# Fitting a Nanobody to a Charged Helical Surface

How does a binder cover a hydrophobic patch that has charges all around it? That is the problem posed by this site on a DUF86 domain-containing protein from Methanosarcinales. Its helices display leucine, isoleucine, phenylalanine and valine among acidic and basic side chains, which give up their water reluctantly unless offered a partner. All the structures and binding effects here are computed, and none has been measured.

The target sequence: MTQKDRYLSKFERFIREEEFILTHRIEDEVTERALLYALEVAIEISMDIIAMKIRDMGLKVEDDATNIERITREGILSTSEADFLRQMNGVRNFIVHRYNHLDMDIINEALSRIDELKGIIVKIAEY

The starting nanobody: QVQLQESGGGLVQAGGSLRLSCAASGSISKILLMGWYRQAPGKQRELVAHSSSGGTTVYADSVKGRFTISRDNAKNTVYLQMNSLKPEDTAVYYCNALIRALDGIVREYWGQGTQVTVSS

Computed backbone of the complex, before any changes:
């Protein structure tokens, strides 16, 4: 059924971006742009999966921060998992808005934790 | 009603080789990802290698050039060939898969784990 397949297409795209992140390093402007994009997309997919779960539970979809809080209150995630999601959403917002020079230490940390993000979004989708 | 069955662990001397196998069975619609994690005593579980349905393989830096992941799609089975084993490879190795079952839901599955011990 296509409704249940909604999660499948999101996961397939996430896996593709994760594989790119896990097989590349920032070495120049080209790889930097590609990895920033891959990270941004992976985080956006994660927020989409949260929103889809909120909707499937019969709840009103809100902004990303509110959706993270709501999924946490439903008992799906630990507080540390929720904090991690908030941190990743913050990284996505930095990339998108580019208010100041990007802190590459924060970017590299987020890239290094992409497998943790995968585990959390699977946990959400399974619920 | 999907299950992962692991085999192939054991005790081996440093420099030796082992091959792990993990077969997925049950009500499977599509396997998105299969691979291996490991957990050494007192450490966090870490990714070792995985292979997606698209054919891309990923390896932890600590195992590149020594470990090879491969798949037999007809048997829904993934293999981890571990060469040039080191004492720091000692861990419980867990098969992990991301599978859409016949009910259409994507779920994560874990094997029970198999011990690999590398003696110096």
């Amino acid at each position: 059924m296509t409704q249940k397949d909604r999660y499948l297409s999101k996961f397939e795209r996430f896996i593709r971006e994760e594989e790119f992140i896990l097989t590349h390093r920032i070495e120049d402007e080209v790889t930097e742009r590609a990895l920033l994009y891959a990270l941004e997309v992976a985080i956006e997919i994660s927020m989409d999966i949260i929103a889809m779960k909120i909707r499937d539970m019969g709840l009103k979809v809100e902004d990303d921060a509110t959706n993270i809080e709501r999924i946490t209150r439903e008992g799906i995630l630990s507080t540390s998992e929720a904090d991690f999601l908030r941190q990743m959403n913050g990284v996505r917002n930095f990339i998108v808005h580019r208010y100041n020079h990007l802190d590459m230490d924060i970017i590299n940390e987020a890239l290094s934790r992409i497998d943790e993000l995968k585990g959390i979004i699977v946990k959400i989708a399974e619920y | 009603q999907v299950q992962l069955q692991e085999s192939g662990g054991g005790l081996v001397q440093a420099g030796g080789s082992l091959r792990l196998s993990c077969a997925a069975s049950g009500s499977i619609s599509k396997i998105l990802l299969m691979g291996w994690y490991r957990q050494a005593p007192g450490k966090q579980r870490e990714l070792v290698a995985h292979s997606s349905s698209g054919g891309t393989t990923v390896y932890a830096d600590s195992v590149k050039g020594r470990f090879t992941i491969s798949r037999d799609n007809a048997k829904n089975t993934v293999y981890l060939q571990m060469n040039s084993l080191k004492p720091e490879d000692t861990a419980v190795y867990y098969c992990n898969a991301l599978i859409r079952a016949l009910d259409g839901i994507v779920r994560e599955y874990w094997g029970q784990g198999t011990q690999v011990t590398v003696s110096s």

Numbering runs sequentially along each chain, with no antibody scheme. Each step makes substitutions in the parent, meaning the best nanobody so far, and they carry forward only if the variant displaces it.

## 1. V58W+R107K

In CDR2, V58 rests against target E19 and L22, while in CDR3, R107 leans on target E126. Would you classify the predicted effect of V58W+R107K on affinity as enhancing, neutral or detrimental?

Strongly detrimental. The variant has no reliable placement on the target, so there are no new contacts to read. Tryptophan may be too large for the valine's space, though the lysine could share the blame.

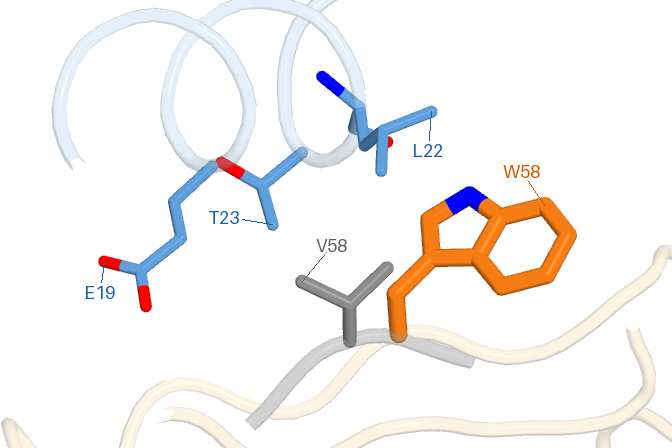
V58W beside target E19, L22 and T23, with the old side chain in gray, the new one in orange and target residues in blue. Only one of the repeated predictions is pictured each time, with dashes for its possible hydrogen bonds; a bond that most other predictions lack is treated as absent in the text.

## 2. L98E+G104W

Within CDR3, L98 packs against target V122, and G104 only grazes target K4. Is modelled binding impaired by L98E+G104W?

Yes, severely. No convincing complex emerges. A plausible cause is the cost of putting a carboxylate against valine, which offers nothing to replace its water.

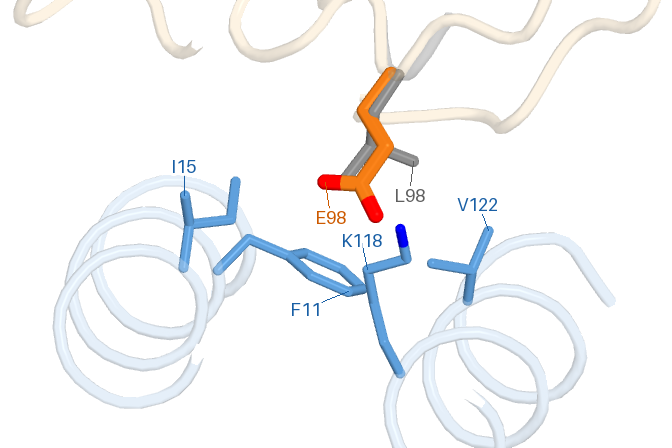
L98E, overlaid on the parent's pose, near target F11, I15, K118 and V122.

## 3. L33Y+E108D

L33 in CDR1 lies against target I15 and K118. E108 in CDR3 makes a backbone hydrogen bond to target E126, with their negative charges close together. Does L33Y+E108D improve predicted binding?

No, it makes it much worse, and the binding geometry becomes uncertain. Tyrosine may crowd the leucine's niche, while aspartate keeps the negative charge.

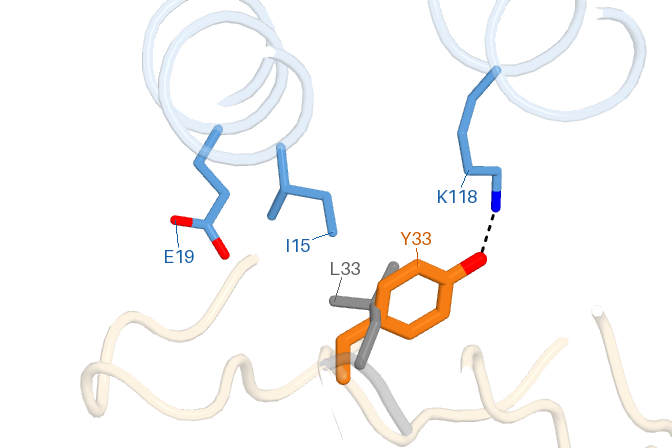
L33Y with target I15, E19 and K118.

## 4. V58W+G104E

We return to V58, which sits on target E19 and L22, and G104, at the fringe of target K4. Is V58W+G104E enhancing, neutral or detrimental for computed affinity?

Detrimental, by a wide margin, with no trustworthy pose. Both variants carrying W58 fare badly, which casts suspicion on its bulk, but neither tests it alone.

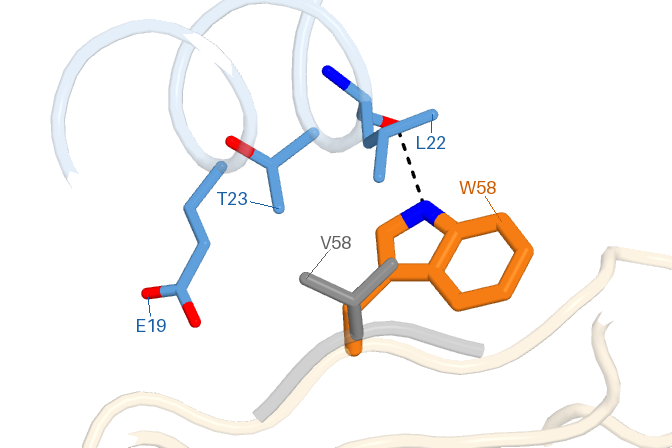
V58W among target E19, L22 and T23.

## 5. K30V+S52E

K30 in CDR1 forms a salt bridge with target E12, and S52 in CDR2 hydrogen-bonds to target E19. Is K30V+S52E predicted to impair binding?

Yes, greatly. The model cannot place this variant with confidence, but chemistry suggests why it suffers: valine cannot form the salt bridge, and glutamate would set one acid against another.

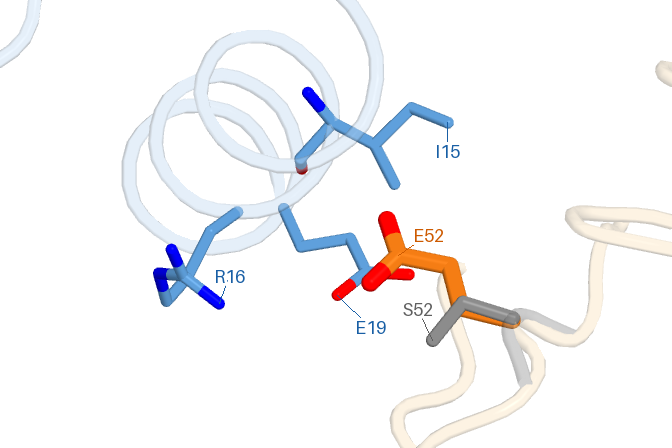
S52E, superimposed on the parent's pose, with target I15, R16 and E19.

## 6. T56K+G104W

T56 in CDR2 packs against target E19, while G104 hardly reaches target K4. Does T56K+G104W improve modelled binding?

No, it makes it worse. W104 does settle against target K4 and D5, but K56 only brushes target E19, despite their opposite charges. The lost threonine packing may outweigh whatever the tryptophan adds.

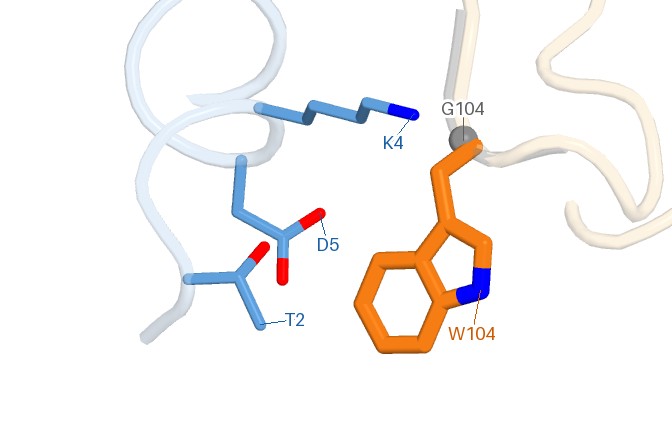
G104W beside target T2, K4 and D5.

## 7. L32I+T56V

L32 in CDR1 covers target L8 and I15, and T56 rests on target E19. How would you classify L32I+T56V for predicted affinity: enhancing, neutral or detrimental?

Sharply detrimental. No dependable structure results, so contacts cannot explain it. Both substitutions roughly preserve size, which suggests that the leucine's branching or the threonine's hydroxyl matters.

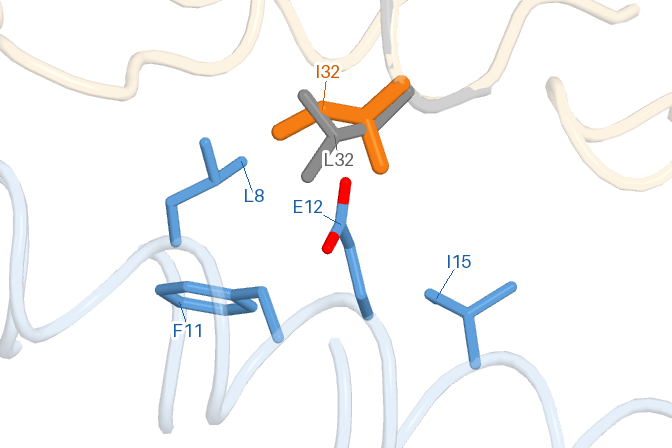
L32I with target L8, F11, E12 and I15.

## 8. L32M+G104P

Again we take L32, against target L8 and I15, now with G104, in faint contact with target K4. Is computed binding impaired by L32M+G104P?

Yes, badly, and the nanobody's position is left unresolved. Flexible methionine may fit less snugly than leucine, or proline may forbid a loop shape that glycine allows.

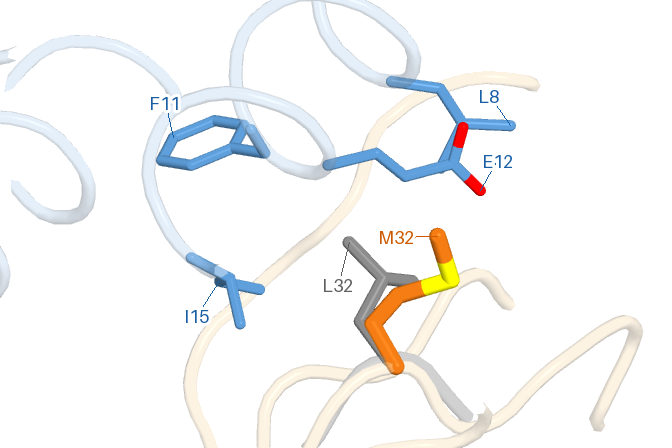
L32M, laid over the parent's pose, near target L8, F11, E12 and I15.

## 9. H50Y+V58K

In CDR2, H50 skims target E18, E19 and L22, while V58 packs against the latter two. Does H50Y+V58K improve predicted binding?

No, it weakens it greatly, leaving no credible docking arrangement. Lysine might look suited to nearby glutamates, but it probably replaces valine poorly against a leucine. Tyrosine could also add crowding.

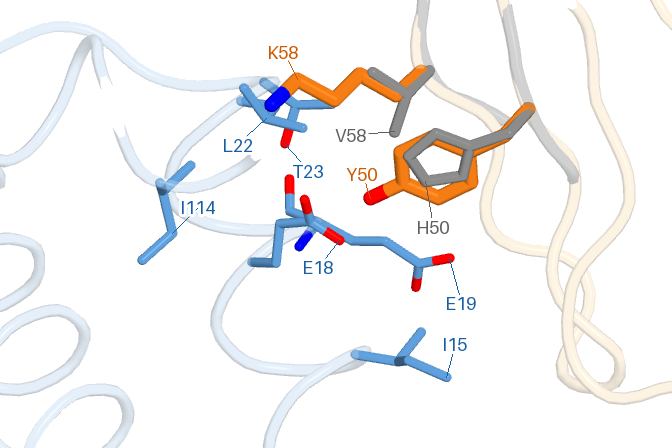
V58K and H50Y, overlaid on the parent's pose, with target residues including E18, E19 and L22.

## 10. L33F+R107Y

L33 contacts target I15 and K118, and R107 lies along target E126. Is the modelled effect of L33F+R107Y on affinity enhancing, neutral or detrimental?

Heavily detrimental, with no well-defined complex. Phenylalanine is hydrophobic like leucine, so its shape may be the trouble, although removing a positive charge beside target E126 could hurt too.

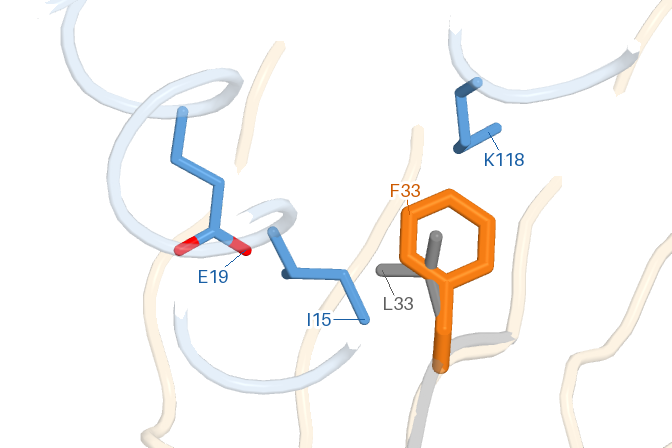
L33F, placed in the parent's pose, beside target I15, E19 and K118.

## 11. L33W+G104Y

The parent still has L33 on target I15 and K118, and G104 just within reach of target K4. Is predicted binding impaired by L33W+G104Y?

Yes, drastically, and the pose is again unreliable. Tyrosine, phenylalanine and tryptophan at binder position 33 all accompany large losses, suggesting little room for a ring, though each comes with another substitution.

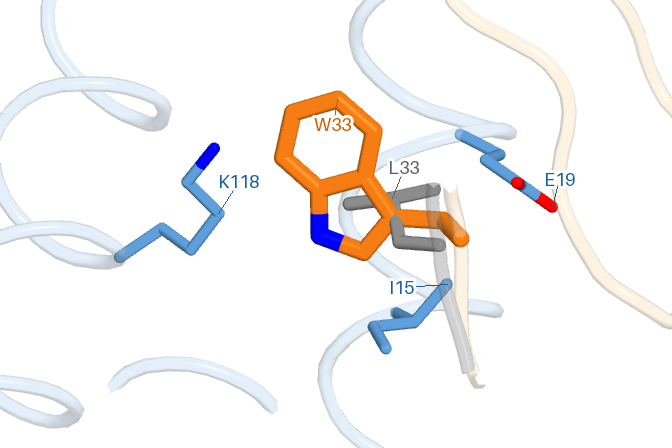
L33W near target I15, E19 and K118.

## 12. L98Y+R107T

L98 meets target V122, and R107 meets target E126. Does L98Y+R107T improve computed binding?

No, it makes it far worse. Without a secure placement we can only infer a cause: tyrosine may overfill the leucine's space, and threonine may be too short to replace the arginine's packing.

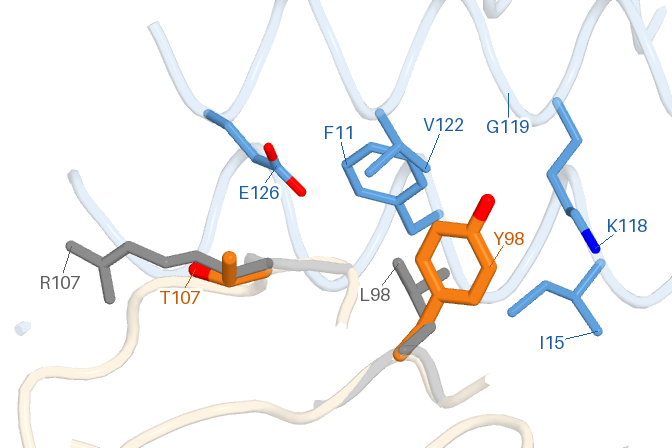
L98Y and R107T, superimposed on the parent's pose, with target residues including F11, V122 and E126.

## 13. S52R+G104R

The parent remains the starting nanobody, where S52 hydrogen-bonds to target E19 and G104 grazes target K4. Would you call S52R+G104R enhancing, neutral or detrimental for predicted affinity?

Enhancing, and this variant becomes the parent. R52 packs against target I15 and R16 and forms a salt bridge with target E19. R104 hydrogen-bonds to target T2, lies along target K4 and pairs with target D5. Binder T56 also gains a backbone hydrogen bond to target E19.

Arginine probably suits these places because its long stem can pack while its charged tip reaches an acid. We cannot divide the credit between the substitutions.

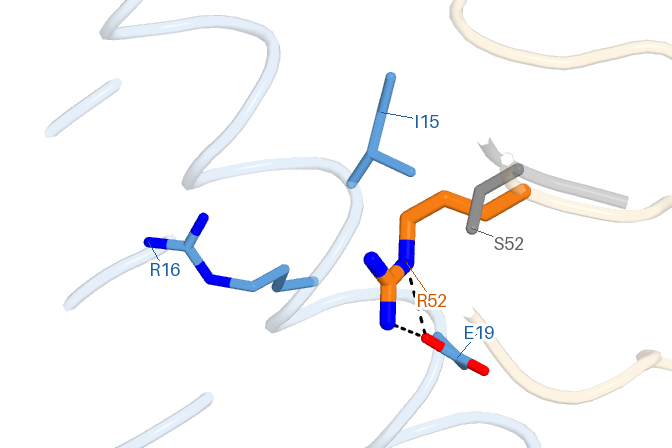
S52R with target I15, R16 and E19.

## 14. R100F+E108Q

In CDR3, R100 forms a salt bridge with target D5 and packs against target L8, while E108 makes a backbone hydrogen bond to target E126. Is modelled binding impaired by R100F+E108Q?

Not at all; it is enhanced, and both substitutions carry forward. F100 keeps the contact with target L8 and Q108 keeps the backbone bond, although the salt bridge goes and binder L32 loses its packing on target I15.

Perhaps R104 already satisfies target D5, freeing position 100 to be hydrophobic. Glutamine may also help by removing negative charge near target E126.

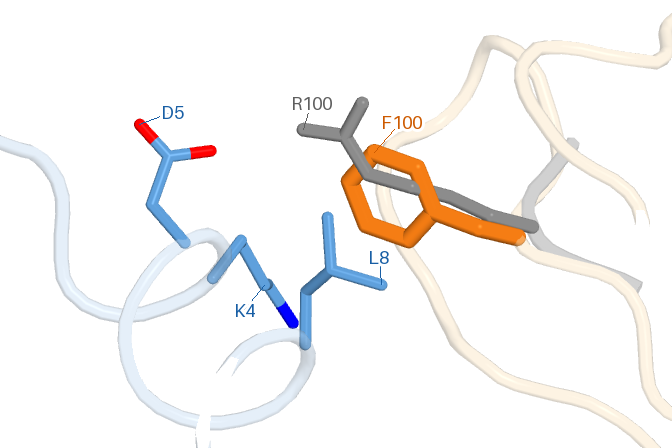
R100F beside target K4, D5 and L8.

## 15. R52Q+V106A

R52 now lies across target I15, R16 and E19, forming a salt bridge with the last. V106 in CDR3 touches target F11. Does R52Q+V106A improve predicted binding?

No, it makes it much worse. Q52 packs against target I15 and hydrogen-bonds to its backbone, and binder L33 gains packing there too. However, target E19 loses both the salt bridge and the backbone bond from binder T56. Since A106 still reaches target F11, the lost charge pairing is the likelier cause, though the smaller alanine may contribute.

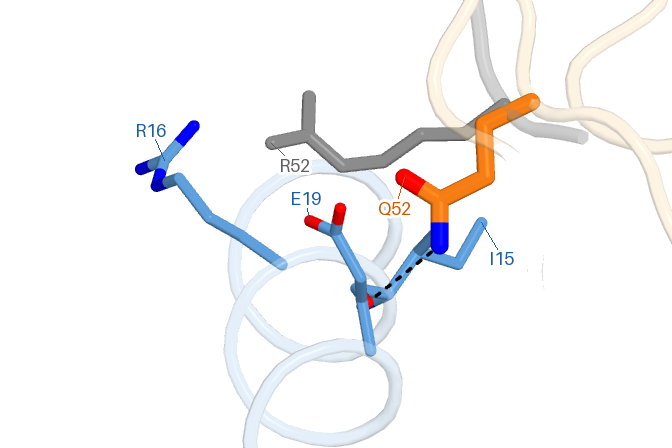
R52Q near target I15, R16 and E19.

## 16. L33F+R52E

In this parent, L33 rests on target K118, and R52 spans target I15 and R16 while pairing with target E19. Is L33F+R52E enhancing, neutral or detrimental for computed affinity?

Severely detrimental, and no clear binding mode survives. Reversing the charge probably turns attraction to target E19 into repulsion, and a ring at binder position 33 is already suspect.

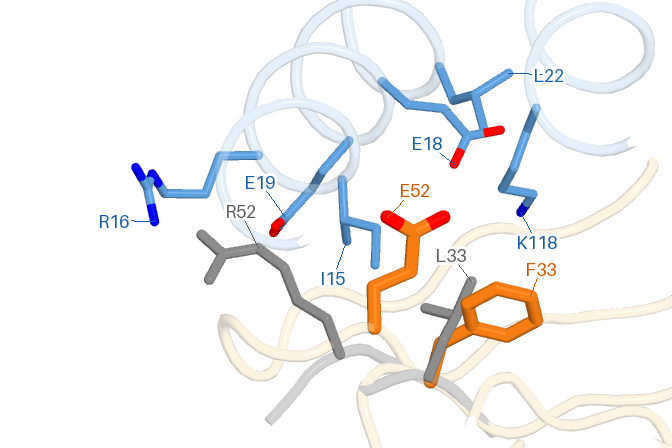
R52E and L33F with target residues including I15, R16, E19 and K118.

## 17. H50N+A101T

H50 now makes only glancing contact with target E18, L22 and K118, and A101 in CDR3 has no consistent contact at all. Is predicted binding impaired by H50N+A101T?

No, it is enhanced, and this variant becomes the parent. N50 merely brushes target K118, and T101 finds no steady partner, while binder I105 loses its packing on target K4. The contacts do not explain the gain.

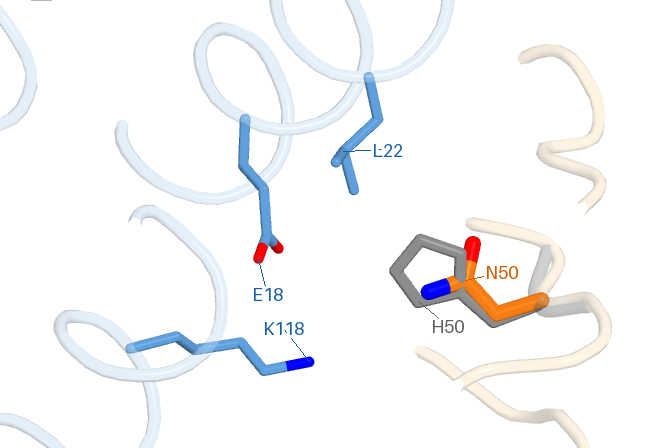
H50N beside target E18, L22 and K118.

## 18. K30I+I105L

K30 holds its salt bridge with target E12, and I105 in CDR3 skirts target A125 and E126. Does K30I+I105L improve modelled binding?

No, it makes it far worse, so the parent stands. I30 only grazes target L8, and L105 has no lasting contact. Elsewhere, binder L33 trades target K118 for target I15, R52 loses its packing on target R16, and T56 loses its backbone bond to target E19. The salt bridge may help align the whole interface, which would also fit the result with K30V.

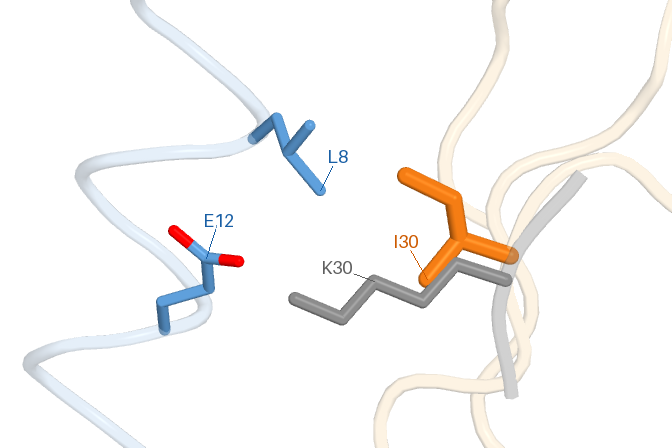
K30I with target L8 and E12.

## The resulting nanobody

The best design comes from step 17 and carries H50N+S52R+R100F+A101T+G104R+E108Q. It is predicted to bind far better than the starting nanobody, and its interface is modelled with confidence.

Its sequence: QVQLQESGGGLVQAGGSLRLSCAASGSISKILLMGWYRQAPGKQRELVANSRSGGTTVYADSVKGRFTISRDNAKNTVYLQMNSLKPEDTAVYYCNALIFTLDRIVRQYWGQGTQVTVSS

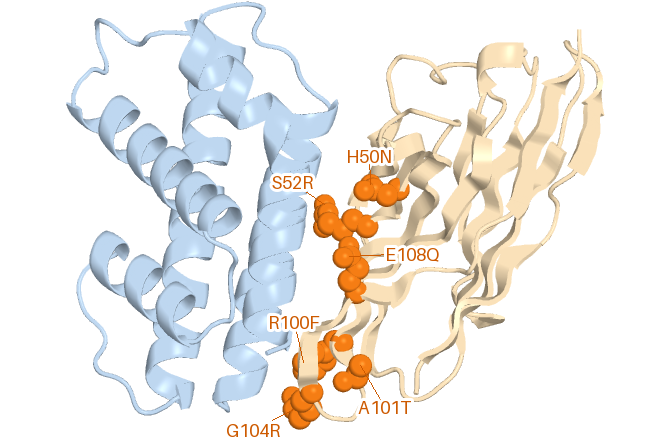
The whole final complex, with the target in pale blue, the binder in pale orange and side chains that differ from the start as orange spheres.

## What does this target want?

The predictions favor long, positive side chains that reach the target's acids: binder K30 to target E12, R52 to target E19 and R104 to target D5. The framework adds polar support, with Y37 hydrogen-bonding to target D115 and D61 pairing with target R25, although binder K64 brings a like charge near that arginine.

For packing, they favor keeping the binder's aliphatic side chains: L32 on target L8, L33 on target K118, V58 on target E19 and L22, L98 on target V122 and V106 on target F11. A ring is accommodated at binder F100, against target L8. Binder T56 and Q108 supply backbone hydrogen bonds to target E19 and E126 respectively, and binder R107 packs against the latter.

The predictions argue against aromatic rings at binder positions 33, 58 and 98, acids at 52 and 98, and hydrophobic replacements for K30. Positive charge alone does not seem sufficient, since the variants with lysine at 56 or 58 lose ground. Because every substitution comes paired with another, these preferences remain inferences, best supported where several variants agree, as with leucine at 33 and arginine at 52.